# Reading the interface between a minibinder and an SRPBCC family protein

The binder covers a stretch of strands bearing leucine, valine and tyrosine side chains, part of an adjoining helix, and loops that present prolines and arginines. This surface belongs to the target, an SRPBCC family protein from Actinomycetes. All structures and binding outcomes here are computed predictions, and none comes from an experiment.

Target sequence: MVLTSLAEVERAIRAAWSPDTCDPVDLPDWSPANPARGQCGVTALVLRELVGGELLLGPVLRRDGTRQGVHYWNRLDGGIEVDLTREQFSADEIVQEPVVVDPPPGAPARLREQYLLLRGRVHHALGIAETSAS

Starting binder, 63 residues: MKYLTPEEVKKLSQDELVDFILENVEPYLKRGDTFDAFKFLAHYAKYLTNESFEKVLNEIYSR

A model of the two together, with the target as the first chain:
Amino acid sequence: MVLTSLAEVERAIRAAWSPDTCDPVDLPDWSPANPARGQCGVTALVLRELVGGELLLGPVLRRDGTRQGVHYWNRLDGGIEVDLTREQFSADEIVQEPVVVDPPPGAPARLREQYLLLRGRVHHALGIAETSAS
Amino acid sequence: MKYLTPEEVKKLSQDELVDFILENVEPYLKRGDTFDAFKFLAHYAKYLTNESFEKVLNEIYSR
């Protein structure tokens, strides 16, 4: 089969998550029981590159009103939202209304190594040949 | 300098921290990279009041 479904992409991404693809600031909270922790930015970038659509960003608040950080996910063509990493958050972490953000012109600046590793694992799992040398 | 230590952040007023963040995200904004701009902002989220965070968020988005 040459075509790749969203379900196949999701499975490949989930299988590729590891401490090495995790945002270093989130590593203390990463575990095999929460492999999505720290993965939202790199996941959203890789997913968009494979299936298109928009990148979304929402602020994340705790129930006490303090800021936890931000969350990235995807809106596909046609308006369907896909959030592979929402499960990373506890009930105390509340994602707010999103805005659309623009992607980096290639790999992201801060999470470059994590992004390239995730992308490479996902491409390998999906049988996608690396042609970015051109 | 790209990132401040917690000790350096604590010496700044909210307005000074906002200005620092906006100055440092400017290169990302010039190349249309709001992903990295917001990631930089998120690094300082726990040091910002809600008002200051929203101020930076809105400034980045409006550009």

Each variant is made from, and compared with, the template, meaning the best design so far. Edits always refer to binder residues.

## 1. F38L and L57K

F38, in binder helix 3, rests against target L57 and V101. The binder's own L57, in helix 4, only grazes target L57 and P59. According to the structural model, editing both decreases binding. No reliable bound arrangement emerges, and neither edit can be blamed alone.

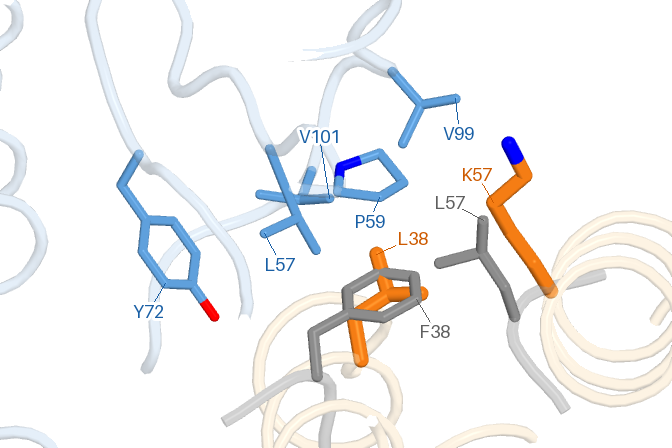
F38L and L57K near target L57, P59 and V101, with old side chains gray, new ones orange and target residues blue. The close-ups each come from a single predicted structure, whose polar contacts are dashed; the text counts only contacts that most of the models share.

## 2. T34Y

T34, in binder helix 3, hydrogen-bonds to the backbone of target D102. The predicted effect of T34Y is weaker binding. The binder's placement becomes uncertain, but tyrosine plausibly holds its hydroxyl too far out to replace threonine's.

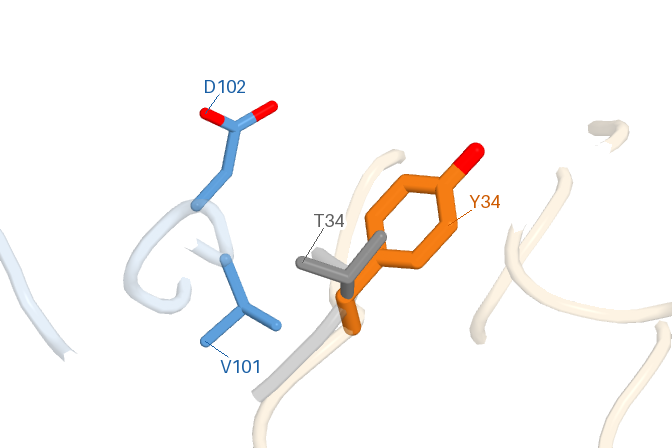
T34Y beside target V101 and D102.

## 3. K39S

In binder helix 3, K39 forms a salt bridge with target D23, touches L111 and bonds through its backbone to Y72, while lying near the positive R110. The model suggests that K39S leaves affinity higher than before, and the edit joins the template. Serine keeps the Y72 bond and hydrogen-bonds to R110 through both side chain and backbone. Replacing charge repulsion with hydrogen bonds apparently outweighs losing the salt bridge.

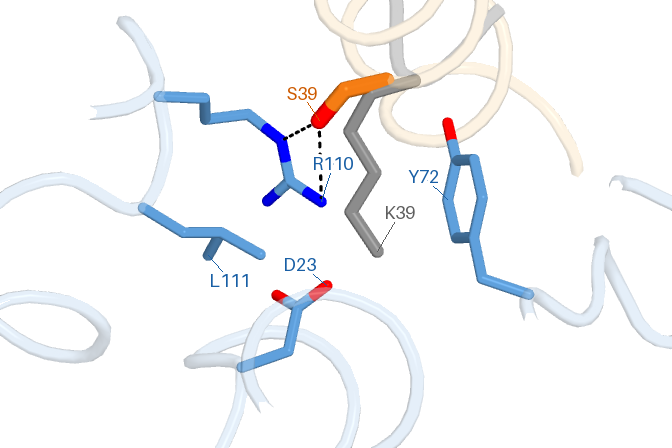
K39S among target D23, Y72, R110 and L111.

## 4. T34L

Leucine replaces the threonine that bonds to the backbone of target D102. Predicted binding is impaired, and no dependable complex is available to inspect. Leucine has no hydroxyl, so, as with tyrosine, losing a short polar contact may be the cost.

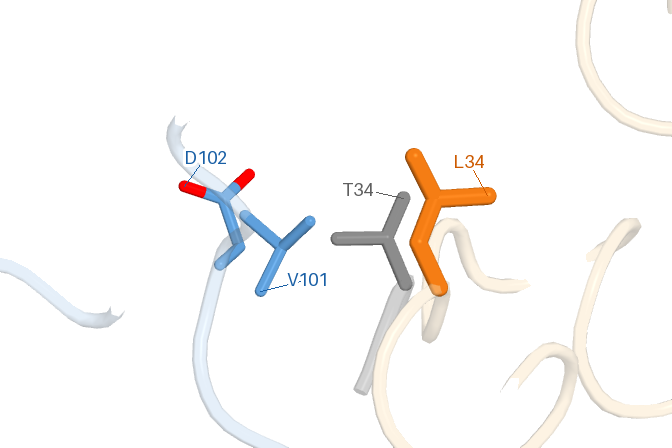
T34L beside target V101 and D102.

## 5. L57Y

Binder L57, which scarcely reaches target L57 and P59, becomes tyrosine. According to the structural model, this greatly increases binding, and the edit is carried forward. The ring lies against both target residues, probably covering nonpolar surface that leucine leaves open.

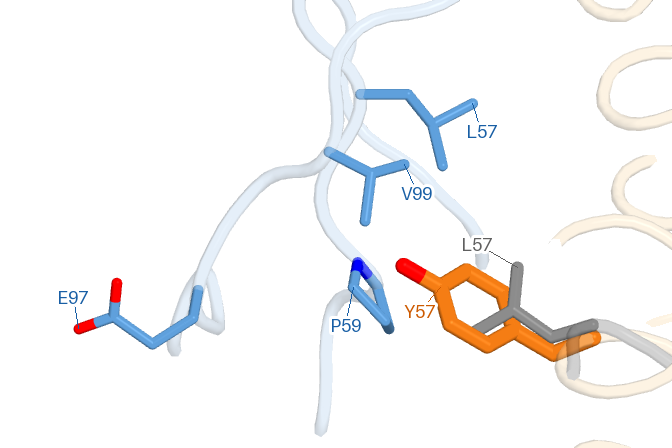
Binder edit L57Y with target L57, P59, E97 and V99.

## 6. F53M

F53, in binder helix 4, contacts target P59, R67 and V70. The expected effect of F53M is much weaker binding. Methionine touches only R67, and binder E54 loses its salt bridge to that arginine. A flexible chain seems a poor substitute for a ring spanning this patch.

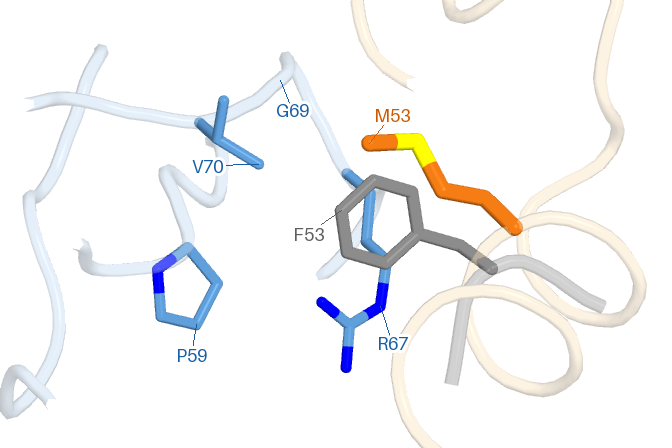
F53M with target P59, R67 and V70.

## 7. F35T

F35, in binder helix 3, nestles among target G41, L45, Y72, P103, P104 and P108, while its backbone bonds to Y72 and D102. The model suggests that F35T leaves affinity far lower. Threonine keeps those bonds and adds one to the D102 backbone, but packs against only Y72 and P104. The polar gain apparently cannot repay an underfilled pocket.

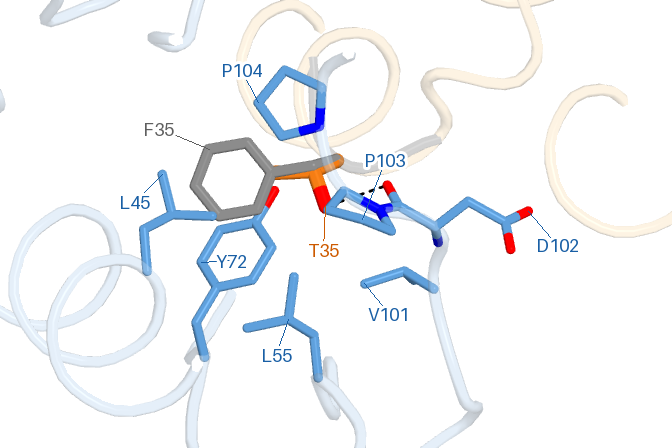
F35T among target L45, Y72, D102 and P104.

## 8. F38W

Binder F38, now touching target L57, V99 and V101, becomes tryptophan. Predicted binding is severely impaired. The larger ring loses V99, and binder Y57 loses target L57, although binder F35 gains V101. The extra bulk probably disturbs neighboring packing.

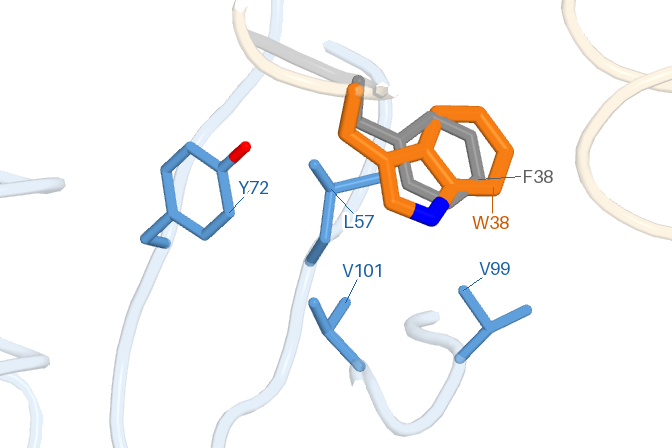
F38W with target L57, V99 and V101.

## 9. F38I

Isoleucine replaces the same ring over target L57, V99 and V101. According to the structural model, F38I sharply decreases binding. With no trustworthy placement, contacts cannot explain the result, though hydrophobicity alone seems insufficient here.

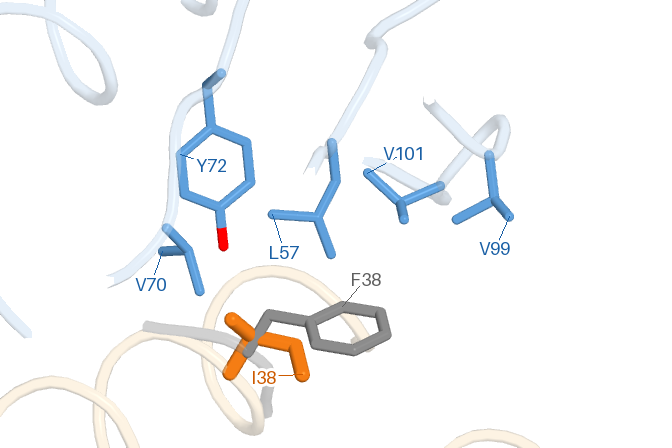
F38I with target L57, Y72, V99 and V101.

## 10. F35L

Binder F35, reaching from target G41 and L45 to the proline-rich loop, becomes leucine. The predicted effect is that binding gets much weaker. Leucine retains L45, Y72 and P104 but loses G41, P103 and P108. Binder S39 and H43 also let go of target R110, despite new hydrogen bonds nearby. A smaller pocket residue may shift how the whole helix sits.

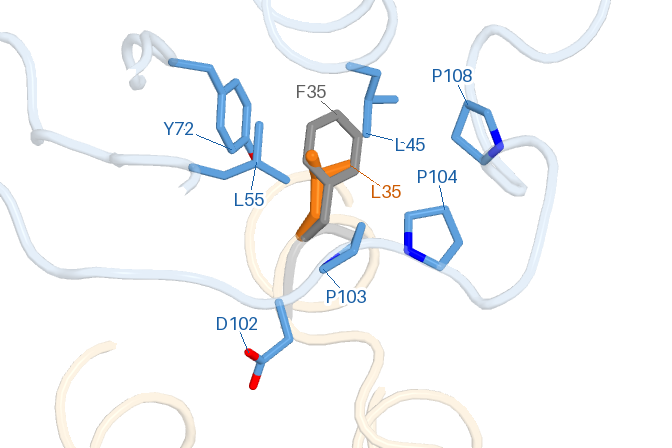
F35L among target L45, Y72, P103, P104 and P108.

## 11. Y61V

Y61, in binder helix 4, leans on target V99. The model suggests that Y61V raises affinity, and the template takes the edit. Valine touches the same residue, so the contacts do not explain the gain.

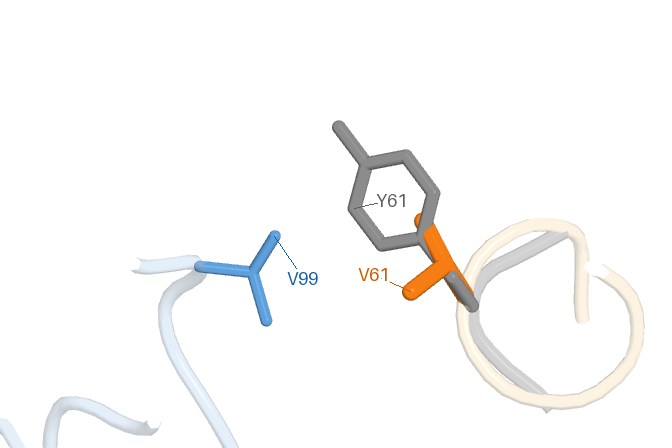
Y61V beside target V99.

## 12. F53Y

This edit adds a hydroxyl to the binder ring that meets target P59, R67 and V70. Modelled binding is greatly impaired. Tyrosine keeps only R67, while binder F38 loses target V99 and binder N50 loses its bond to R67. Together with methionine, this suggests a site closely matched to phenylalanine's shape and nonpolar character.

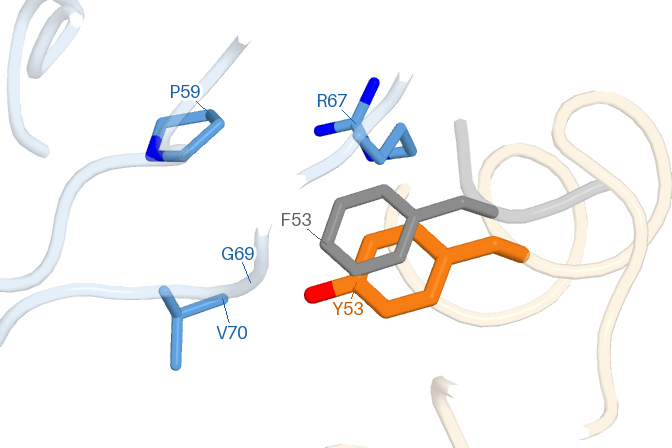
F53Y with target P59, R67 and V70.

## 13. M1P and A45N

M1, at the binder's start, makes no lasting target contact, and A45, in helix 3, just brushes target R67, Q68 and G69. According to the structural model, the pair increases binding, and both edits are kept.

P1 also has no stable contact, whereas N45 hydrogen-bonds to R67 and to the backbones of R67 and Q68. Binder T34 and L48 gain backbone bonds to target D102 and R67, respectively, and binder F35 reaches V101, although E54's salt bridge to the target is lost. Asparagine's polar network is the likelier cause, but no variant isolates it.

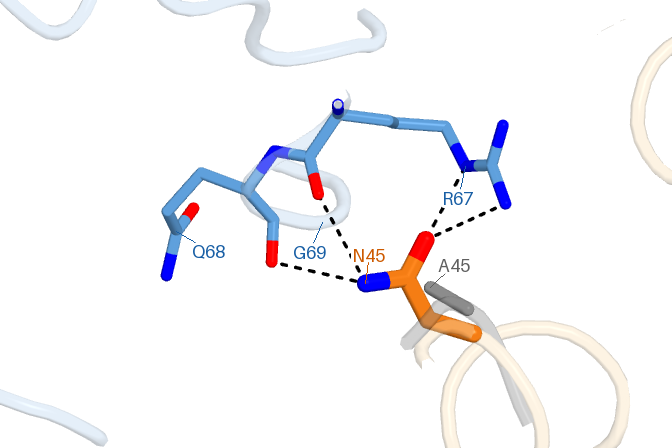
A45N beside target R67, Q68 and G69.

## 14. Y57R

Binder Y57 covers target L57 and P59. The predicted effect of Y57R is weaker binding. Arginine keeps P59 and bonds to the backbone of target E97, but gives up target L57. As with leucine, it probably covers this patch less well than a ring.

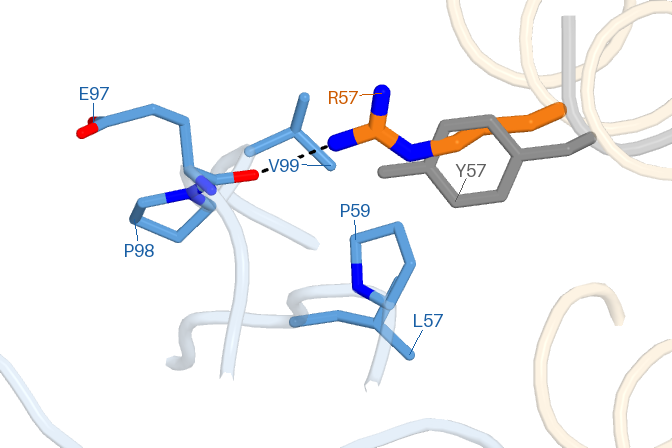
Y57R with target L57, P59 and E97.

## 15. H43W and L48K

H43, in binder helix 3, touches target R110, while L48, in the following loop, bonds through its backbone to target R67. Predicted binding under these edits is impaired. Tryptophan adds contact with target V25, and lysine keeps the backbone bond but brings positive charge near R67. Repulsion may contribute, though the edits cannot be separated.

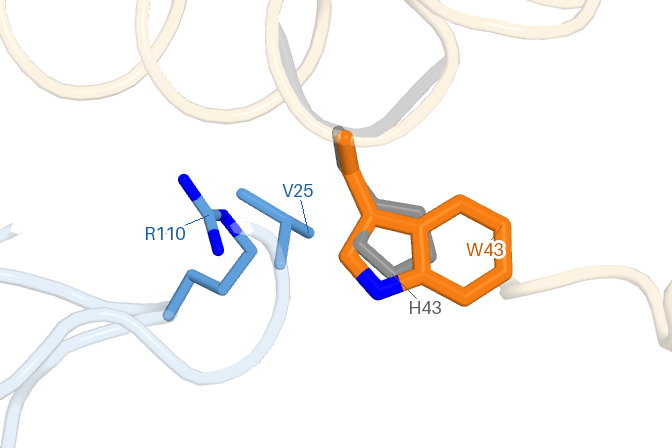
H43W with target V25 and R110.

## 16. F35S

Serine replaces binder F35, whose pocket now includes target V101. The model suggests that affinity ends up lower. The backbone bonds to target Y72 and D102 survive, but packing shrinks to P103 alone, again pointing to an underfilled pocket.

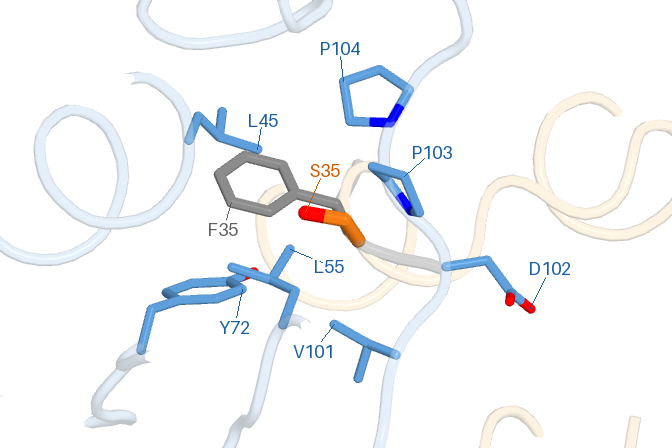
F35S among target L45, Y72, D102 and P103.

## 17. L48W

Binder L48, which holds target R67 through its backbone, becomes tryptophan. Computed binding is impaired. The bond persists and the ring settles against R67, but binder N45 loses its bond to that residue's backbone, and binder F35 loses target V101. Bulk here may disrupt the neighboring polar network.

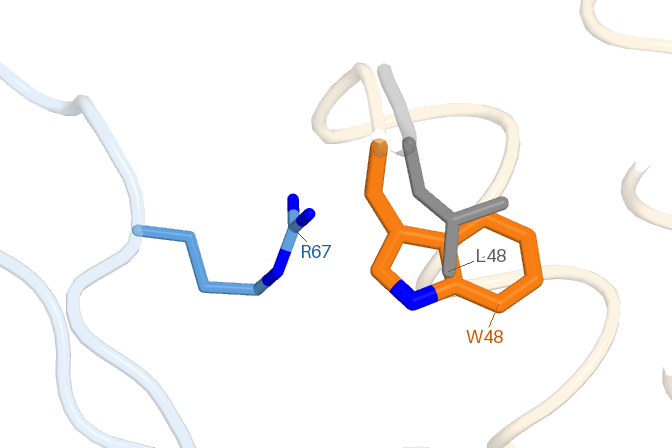
L48W beside target R67.

## 18. F35M

Methionine replaces the binder ring lodged between target L45, Y72 and the proline-rich loop. According to the structural model, F35M decreases binding. It reaches target G41, L45, Y72 and P104 but misses V101, P103 and P108, suggesting that the pocket needs breadth as well as length.

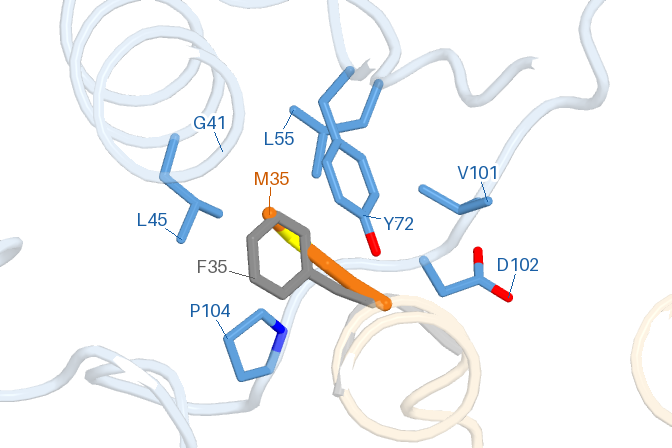
F35M among target G41, L45, Y72 and P104.

## 19. R31F and D33F

R31, in binder helix 2, touches target P105, and D33, in the next loop, touches target P104. The expected effect of these edits is that binding stays about the same, so the template stands. F33 contacts both prolines, while F31 makes no lasting contact. Binder T34 loses its backbone bond to target D102, and binder D36 loses target P108. Gains and losses may roughly cancel.

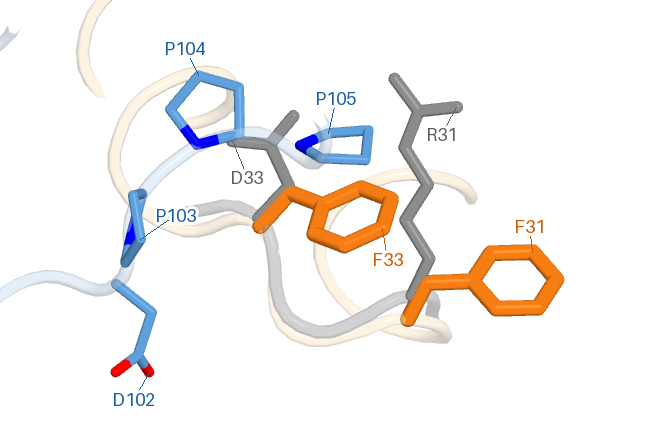
R31F and D33F near target D102, P104 and P105.

## The resulting design

The best design carries M1P, K39S, A45N, L57Y and Y61V, and is predicted to bind far better than the start.

Final sequence: PKYLTPEEVKKLSQDELVDFILENVEPYLKRGDTFDAFSFLAHYNKYLTNESFEKVYNEIVSR

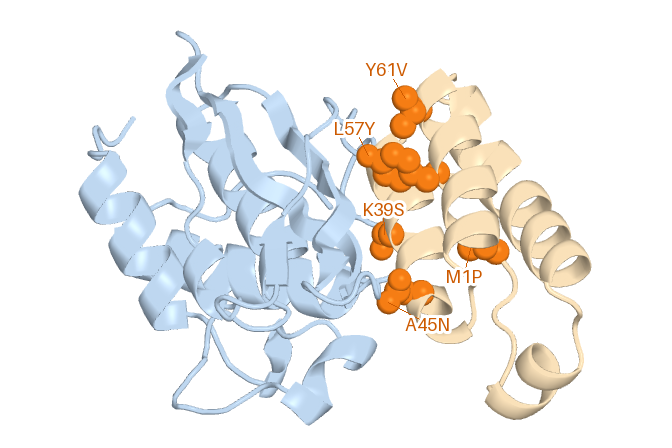
The whole final complex, with the target pale blue, the binder pale orange and side chains that differ from the start as orange spheres.

## What this target wants from a binder

The predictions favor closely fitted aromatic rings: binder F35 in the pocket by target L45, Y72 and the prolines, F38 over target L57, V99 and V101, F53 against target R67 and V70, and Y57 across target L57 and P59. At binder position 61, a compact valine is preferred to tyrosine.

Around these rings, they favor short polar side chains: binder T34 for the backbone of target D102, S39 for target R110, and probably N45 for target R67 and Q68.

They disfavor replacing the rings with nonaromatic side chains, enlarging those at binder positions 38 and 53, and adding bulk at 34 or 48. Positive charge beside target R110, and possibly R67, is also best avoided. A new contact should always be weighed against those it displaces.